The target is Biogenesis of lysosome-related organelles complex 1 subunit CNL1, from Cyberlindnera.

Target sequence: MPEFRFRTAQRPDIHPLELVVQSVVGDSLEVLSTHLQTVHESQVVLIARIKAIDEKVKRWQSQAEIDTDVKAMEERLSLVKKRLMVLLDRLDVIEARVKRQMVT

Starting nanobody, numbered sequentially along its chain: QVQLVESGGGLVQAGGSLRLSCAASGFTVSAYLMRWYRQAPGKEREWVAAIFPGSDDTYYADSVKGRFTISRDNAKNTVYLQMNSLKPEDTAVYYCNVLAAVAGEPAGFYWGQGTQVTVSA

Predicted starting complex, target first:
Amino acid sequence: MPEFRFRTAQRPDIHPLELVVQSVVGDSLEVLSTHLQTVHESQVVLIARIKAIDEKVKRWQSQAEIDTDVKAMEERLSLVKKRLMVLLDRLDVIEARVKRQMVT
Amino acid sequence: QVQLVESGGGLVQAGGSLRLSCAASGFTVSAYLMRWYRQAPGKEREWVAAIFPGSDDTYYADSVKGRFTISRDNAKNTVYLQMNSLKPEDTAVYYCNVLAAVAGEPAGFYWGQGTQVTVSA
Repeated sequence: MPEFRFRTAQRPDIHPLELVVQSVVGDSLEVLSTHLQTVHESQVVLIARIKAIDEKVKRWQSQAEIDTDVKAMEERLSLVKKRLMVLLDRLDVIEARVKRQMVT
Repeated sequence: QVQLVESGGGLVQAGGSLRLSCAASGFTVSAYLMRWYRQAPGKEREWVAAIFPGSDDTYYADSVKGRFTISRDNAKNTVYLQMNSLKPEDTAVYYCNVLAAVAGEPAGFYWGQGTQVTVSA
């Protein structure tokens, strides 16, 4: 009947180093979440800049004869876009992991 | 507020076709990178296709290249995924996605609820 006086199971004698580690891990996850928000904002800005460059390239092609420099620029933009797709996919995975840990 | 609503999923025989739609509100589809993802049961979400703002350049995962086409109708504020030559391996929930920063909303990925595609042998 009287089991109400015992709370000695796991927590009363936590080593001070464990408390420091738990605090550091919690702080690190919040810092990571803040950095993810900043990364999202920077990626939106990057995509907007890519859009502006694409629009300039299109106008350049329509008003001038196509030359080797314009084609090289288009190839580099295509490479940047492909790398961005890979990066955004990796960010999705990281964000899902962080949100799972923050909810729990 | 940013919302994405997928539709057009269903049951189809292998070799068949479907067109998925993603109706967007709270932002203009022509201004942002729009993507399709899919998630099969017991698997992680995988990227399928993307369309860039401005250039309308399109990119595809190797598993769907040549069979799927992403497109955009700016007048309807809608993104499409035309899926041809469907295989049982294409069975998944398909999600539309945008990376957006609009006033009053946090910057980040926004997802629709998904639409089920089932391809029978």

All structures and binding outcomes here are computed predictions, not measurements.

Given p.Leu33Gly and p.Arg35Phe in CDR1, the first variant is expected to fall short of the starting design in binding the target. Originally, both side chains rest against target Met85, and Leu33 also meets target Ile47. The variant cannot be placed reliably, so its contacts are unknown. The starting sequence remains the working design.

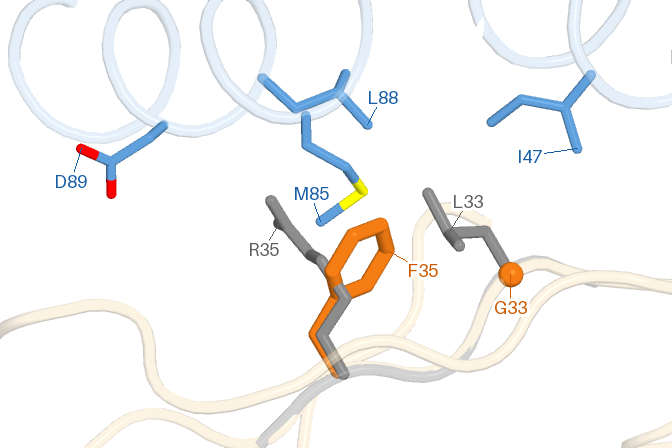
Changes p.Leu33Gly and p.Arg35Phe are overlaid on the earlier pose, with old side chains gray, new ones orange, and target Ile47, Met85, Leu88 and Asp89 blue. Dashes in these pictures mark polar contacts in a single prediction; the text counts only contacts that most of the models share.

Predicted affinity following p.Arg35Trp in CDR1 and p.Asp57Trp in CDR2 turns out lower. Bulky rings replace an arginine lying against target Met85 and an aspartate that forms a salt bridge with target Lys81. Crowding or the missing charge pair could be responsible, but no dependable pose emerges to tell them apart.

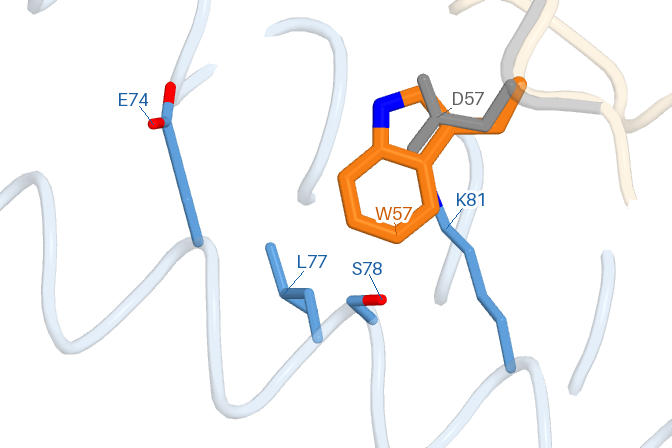
Change p.Asp57Trp is overlaid on the earlier pose near target Ser78 and Lys81.

In the p.Ser55Glu and p.Phe109His variant, modeled recognition of the target is poorer than in the working design. Ser55 in CDR2 hydrogen-bonds to target Asp54 and Lys81, while Phe109 in CDR3 lies against target His40, Leu88, Leu91 and Asp92. Glutamate may repel target Asp54, and histidine may be too polar for the leucines, although the new arrangement is uncertain.

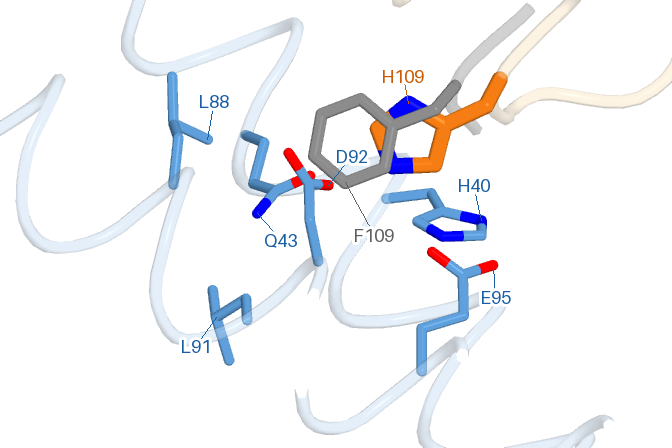
Change p.Phe109His is shown with target His40, Leu88, Leu91 and Asp92.

Given p.Arg35Met and p.Asp57Gln, the next variant is expected to bind less well than the working design. The changes neutralize the binder residues beside target Met85 and Lys81, respectively. Glutamine cannot form a salt bridge to lysine, but with two changes and no reliable pose, the cause stays open.

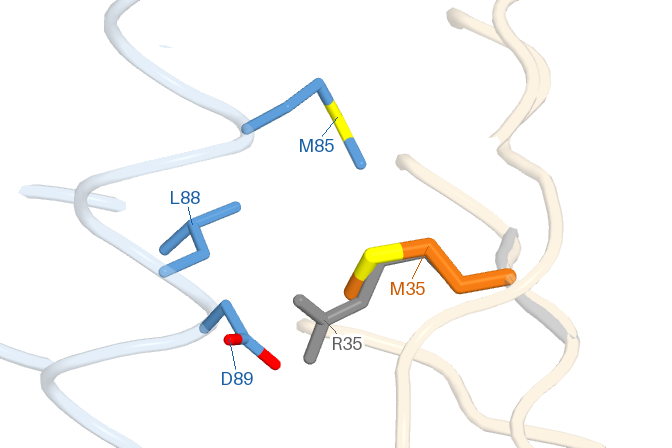
Change p.Arg35Met is overlaid on the earlier pose beside target Met85, Leu88 and Asp89.

Computed affinity following p.Ala107Tyr is lower. The small CDR3 alanine sits against target His40 and Glu41, where a tyrosine ring may lack room. The variant's placement is too uncertain to confirm this, and the starting sequence still stands.

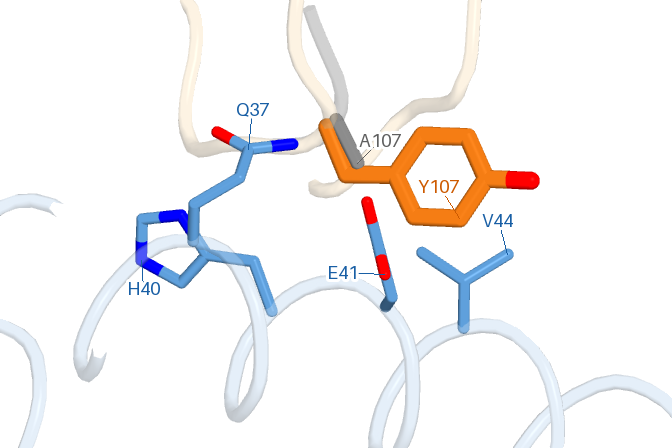
Change p.Ala107Tyr appears with target Gln37, His40, Glu41 and Val44.

In the p.Leu99Tyr variant, predicted recognition is improved over the working design. Leucine at this CDR3 position touches target Gln43 and Val44. Tyrosine keeps both, extends to target His40, Ile47 and Leu88, and hydrogen-bonds to the histidine. A large ring with a polar tip seems to suit this partly hydrophobic, partly polar patch.

Elsewhere, binder Arg35 gains a salt bridge to target Asp89. Target Met85 gains contact with binder Tyr59 while losing its packing against binder Leu33, Arg35 and Ala50. The change is carried forward.

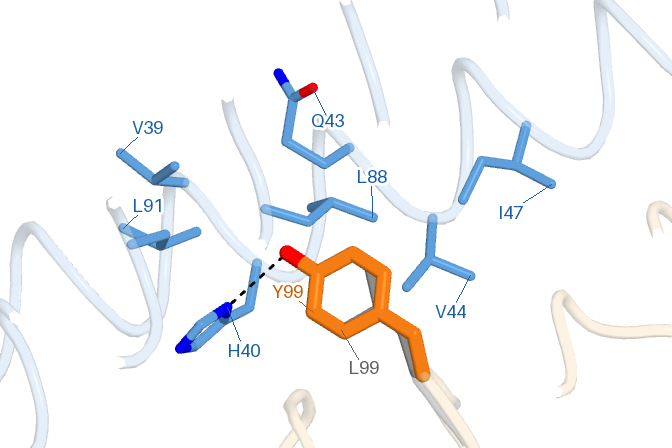
Change p.Leu99Tyr is shown among target His40, Gln43, Val44, Ile47 and Leu88.

Given p.Ala50Gln and p.Ser55Arg in CDR2, the variant is expected to fall far short of the new working design. Ala50 only grazes target Met85, and Ser55 hydrogen-bonds to target Asp54 and Lys81. Longer side chains may not fit, and arginine could be repelled by the lysine, but there is no trustworthy pose in which to check. Neither change is kept.

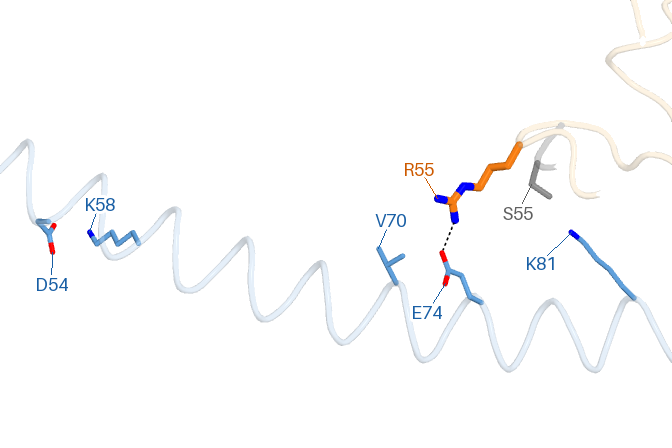
Change p.Ser55Arg appears beside target Asp54, Lys58 and Lys81.

Predicted affinity following p.Tyr99Arg turns out much lower, and the binding mode is unresolved. The ring that covers target Val44, Ile47 and Leu88 gives way to a flexible, charged chain, probably a poor partner for these nonpolar residues. Tyrosine stays.

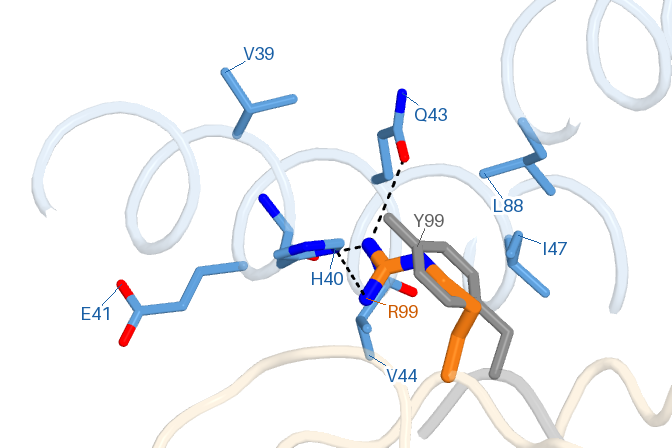
Change p.Tyr99Arg is drawn with target His40, Val44, Ile47 and Leu88.

In the p.Tyr59Phe and p.Pro106Arg variant, modeled recognition is better than in the working design. In CDR2, Phe59 keeps the tyrosine's contacts with target Lys81, Lys82 and Met85, suggesting that the hydroxyl is dispensable. In CDR3, Arg106 settles against target Gln37, which proline only brushes. Binder Ala50 also regains its packing with target Met85. This round cannot divide the credit, and both changes join the working design.

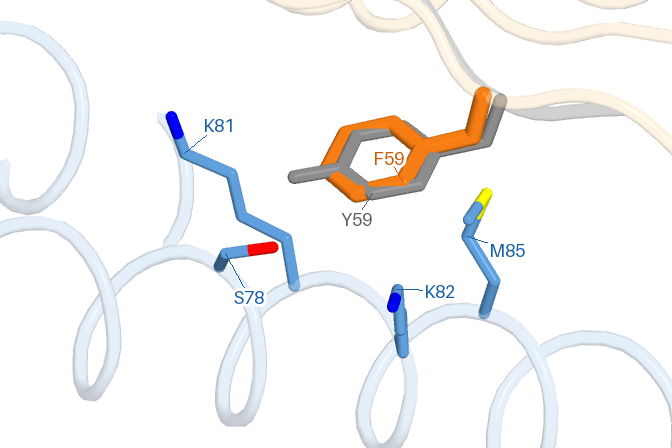
Change p.Tyr59Phe is shown beside target Ser78, Lys81, Lys82 and Met85.

Given p.Ser55Gly and p.Phe109Tyr, binding is expected to be far weaker than in the working design. Glycine gives up the hydrogen bonds to target Asp54 and Lys81 and merely skims target Lys58. Tyr109 still meets target His40 and Asp92, but trades packing against target Leu88 for a hydrogen bond to its backbone.

The salt bridge from binder Arg35 to target Asp89 also disappears. New contacts, including a bridge from binder Asp57 to target Lys58, apparently do not compensate, and the pair is dropped.

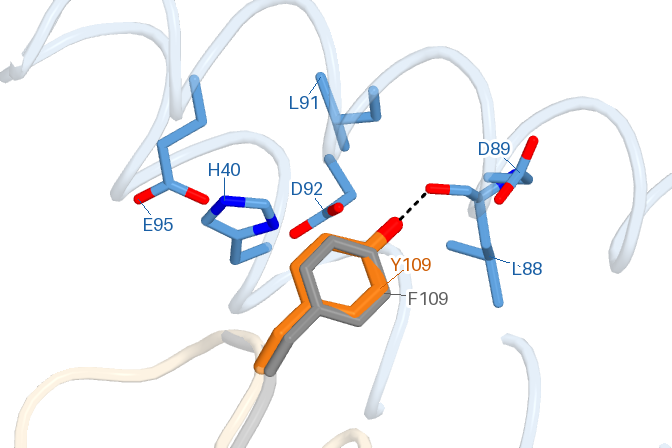
Change p.Phe109Tyr appears with target His40, Leu88, Leu91 and Asp92.

Computed affinity following p.Tyr99Arg, now alongside binder Phe59 and Arg106, is again much lower. No reliable pose is found. The same result in two backgrounds supports the value of the tyrosine's broad packing and its hydrogen bond to target His40.

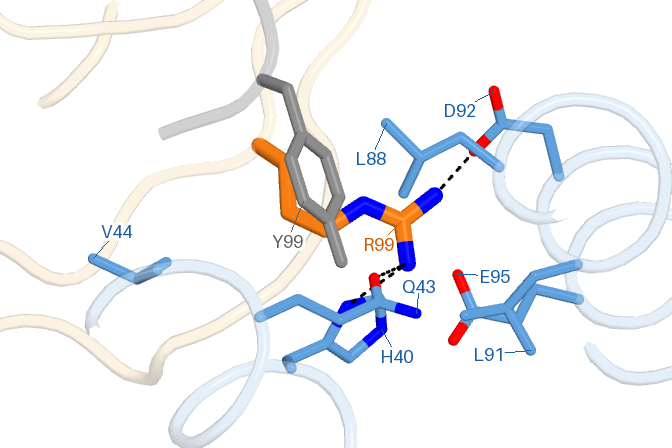
Change p.Tyr99Arg is drawn with target His40, Gln43, Val44 and Leu88.

In the p.Tyr32Ile and p.Ser55Tyr variant, predicted recognition is poorer than in the working design. Tyr32 in CDR1 touches target Val44, whereas isoleucine finds no lasting partner. Tyr55 leans on target Glu55 and Lys58 but lacks the serine's hydrogen bonds. Binder Phe52 gains packing, while binder Arg35 loses its salt bridge. The lost polar contacts may matter, though neither change is tested alone, and neither is kept.

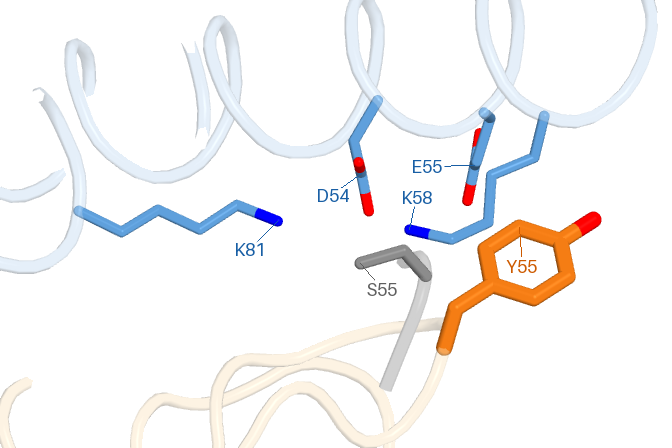
Change p.Ser55Tyr is shown near target Asp54, Glu55, Lys58 and Lys81.

Given p.Ser30Gln and p.Arg35Pro in CDR1, the variant is expected to bind far less well than the working design. Ser30 scarcely reaches target Lys51, but Arg35 pairs with target Asp89. Proline removes that charge and may distort the binder's strand, although the modeled complex is too uncertain to show it.

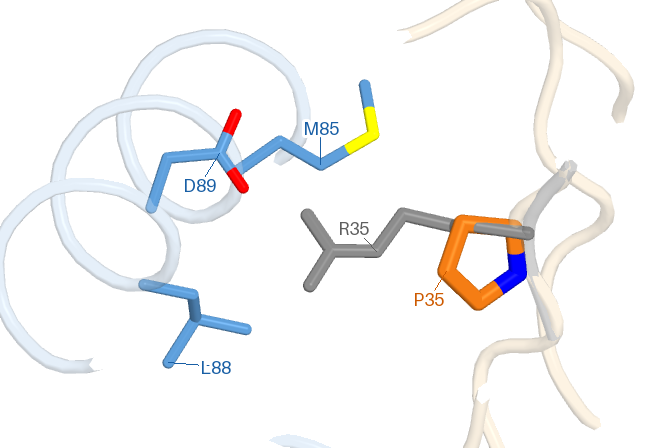
Change p.Arg35Pro is overlaid on the earlier pose near target Met85, Leu88 and Asp89.

Predicted affinity following p.Arg35Ser turns out much lower. Serine is short and uncharged, so it cannot reproduce the salt bridge to target Asp89, and the variant has no well-defined pose. In this background the arginine appears important, and it stays.

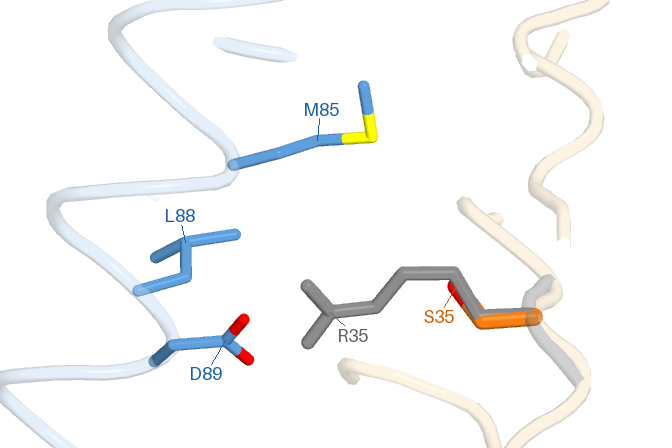
Change p.Arg35Ser is overlaid on the earlier pose with target Met85, Leu88 and Asp89.

In the p.Arg35Ser and p.Phe52Trp variant, modeled recognition is greatly improved over the working design. Phe52 in CDR2 contacts target Lys81 and Met85; the larger tryptophan keeps these and adds target Ile47, Ile50 and Leu84. Ser35 forfeits the salt bridge and only brushes target Met85. Binder Tyr37 loses its hydrogen bond to target Asp89, while the binder's framework Glu44 gains packing with target Val93 and a salt bridge to target Arg97.

This variant differs from the previous round's only by Trp52, so tryptophan accounts for the reversal, probably by covering more hydrophobic surface. Whether serine helps make room for it is untested. Both changes are carried forward.

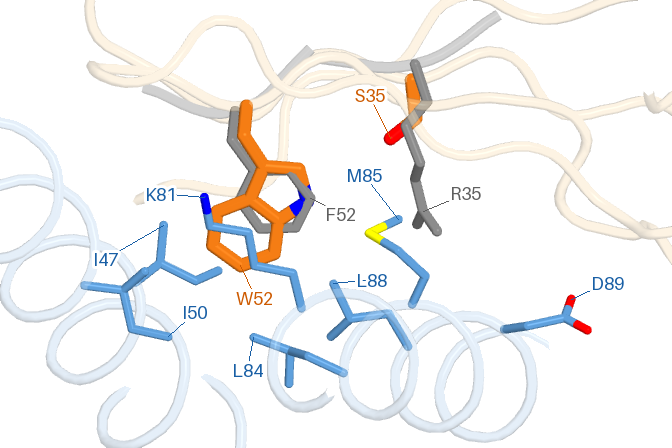
Changes p.Phe52Trp and p.Arg35Ser appear with target Ile47, Ile50, Lys81, Leu84, Met85 and Asp89.

Given p.Ala31Glu and p.Phe109Gln, the variant is expected to fall short of the working design. Position 31 in CDR1 makes only glancing contact with target Lys51 either way. Gln109 hydrogen-bonds to target His40 and Glu95 but gives up the ring's packing against target Leu88, Leu91 and Asp92, and binder Ala107 loses its packing too. The new hydrogen bonds seem a poor exchange, and the pair is set aside.

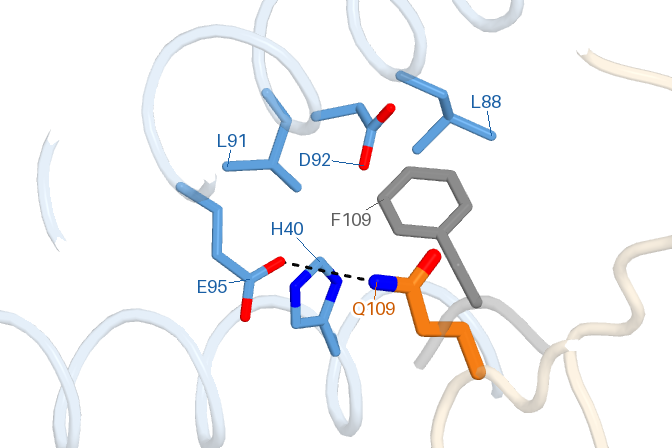
Change p.Phe109Gln is shown with target His40, Leu88, Leu91, Asp92 and Glu95.

The best design overall carries p.Arg35Ser, p.Phe52Trp, p.Tyr59Phe, p.Leu99Tyr and p.Pro106Arg. It is predicted to bind far better than the start, with a confidently modeled interface.

Final sequence: QVQLVESGGGLVQAGGSLRLSCAASGFTVSAYLMSWYRQAPGKEREWVAAIWPGSDDTFYADSVKGRFTISRDNAKNTVYLQMNSLKPEDTAVYYCNVYAAVAGERAGFYWGQGTQVTVSA

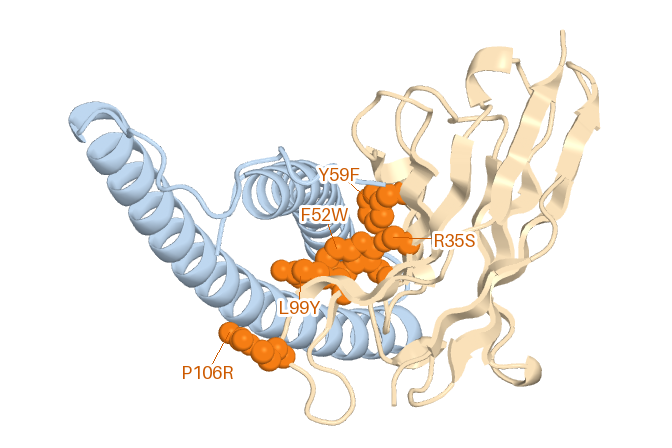
The whole complex shows the target in pale blue and the binder in pale orange, with side chains that differ from the start as orange spheres.

Against this helical target, the predictions favor aromatic side chains spread over its hydrophobic residues. Binder Trp52 covers target Ile47, Ile50, Leu84 and Met85. Binder Tyr99 covers target Val44, Ile47 and Leu88 while hydrogen-bonding to target His40, and binder Phe109 meets target Leu88 and Leu91. At binder position 59, a plain phenyl ring appears sufficient.

Around these rings, the favored design keeps small residues and complementary charges. Binder Ala107 fits against target His40 and Glu41, and binder Ser55 hydrogen-bonds to target Asp54 and Lys81. Salt bridges join binder Asp57 to target Lys81, binder Arg45 to target Asp92, and binder Glu44 to target Arg97 and Arg100.

In the binder, the predictions disfavor arginine at 99 and tyrosine at 107. They also discourage replacing Ser55, Asp57 or Phe109, although that evidence comes only from paired changes. Binder position 35 depends on context: every variant that loses its arginine is predicted to bind worse, except the one that pairs Ser35 with Trp52.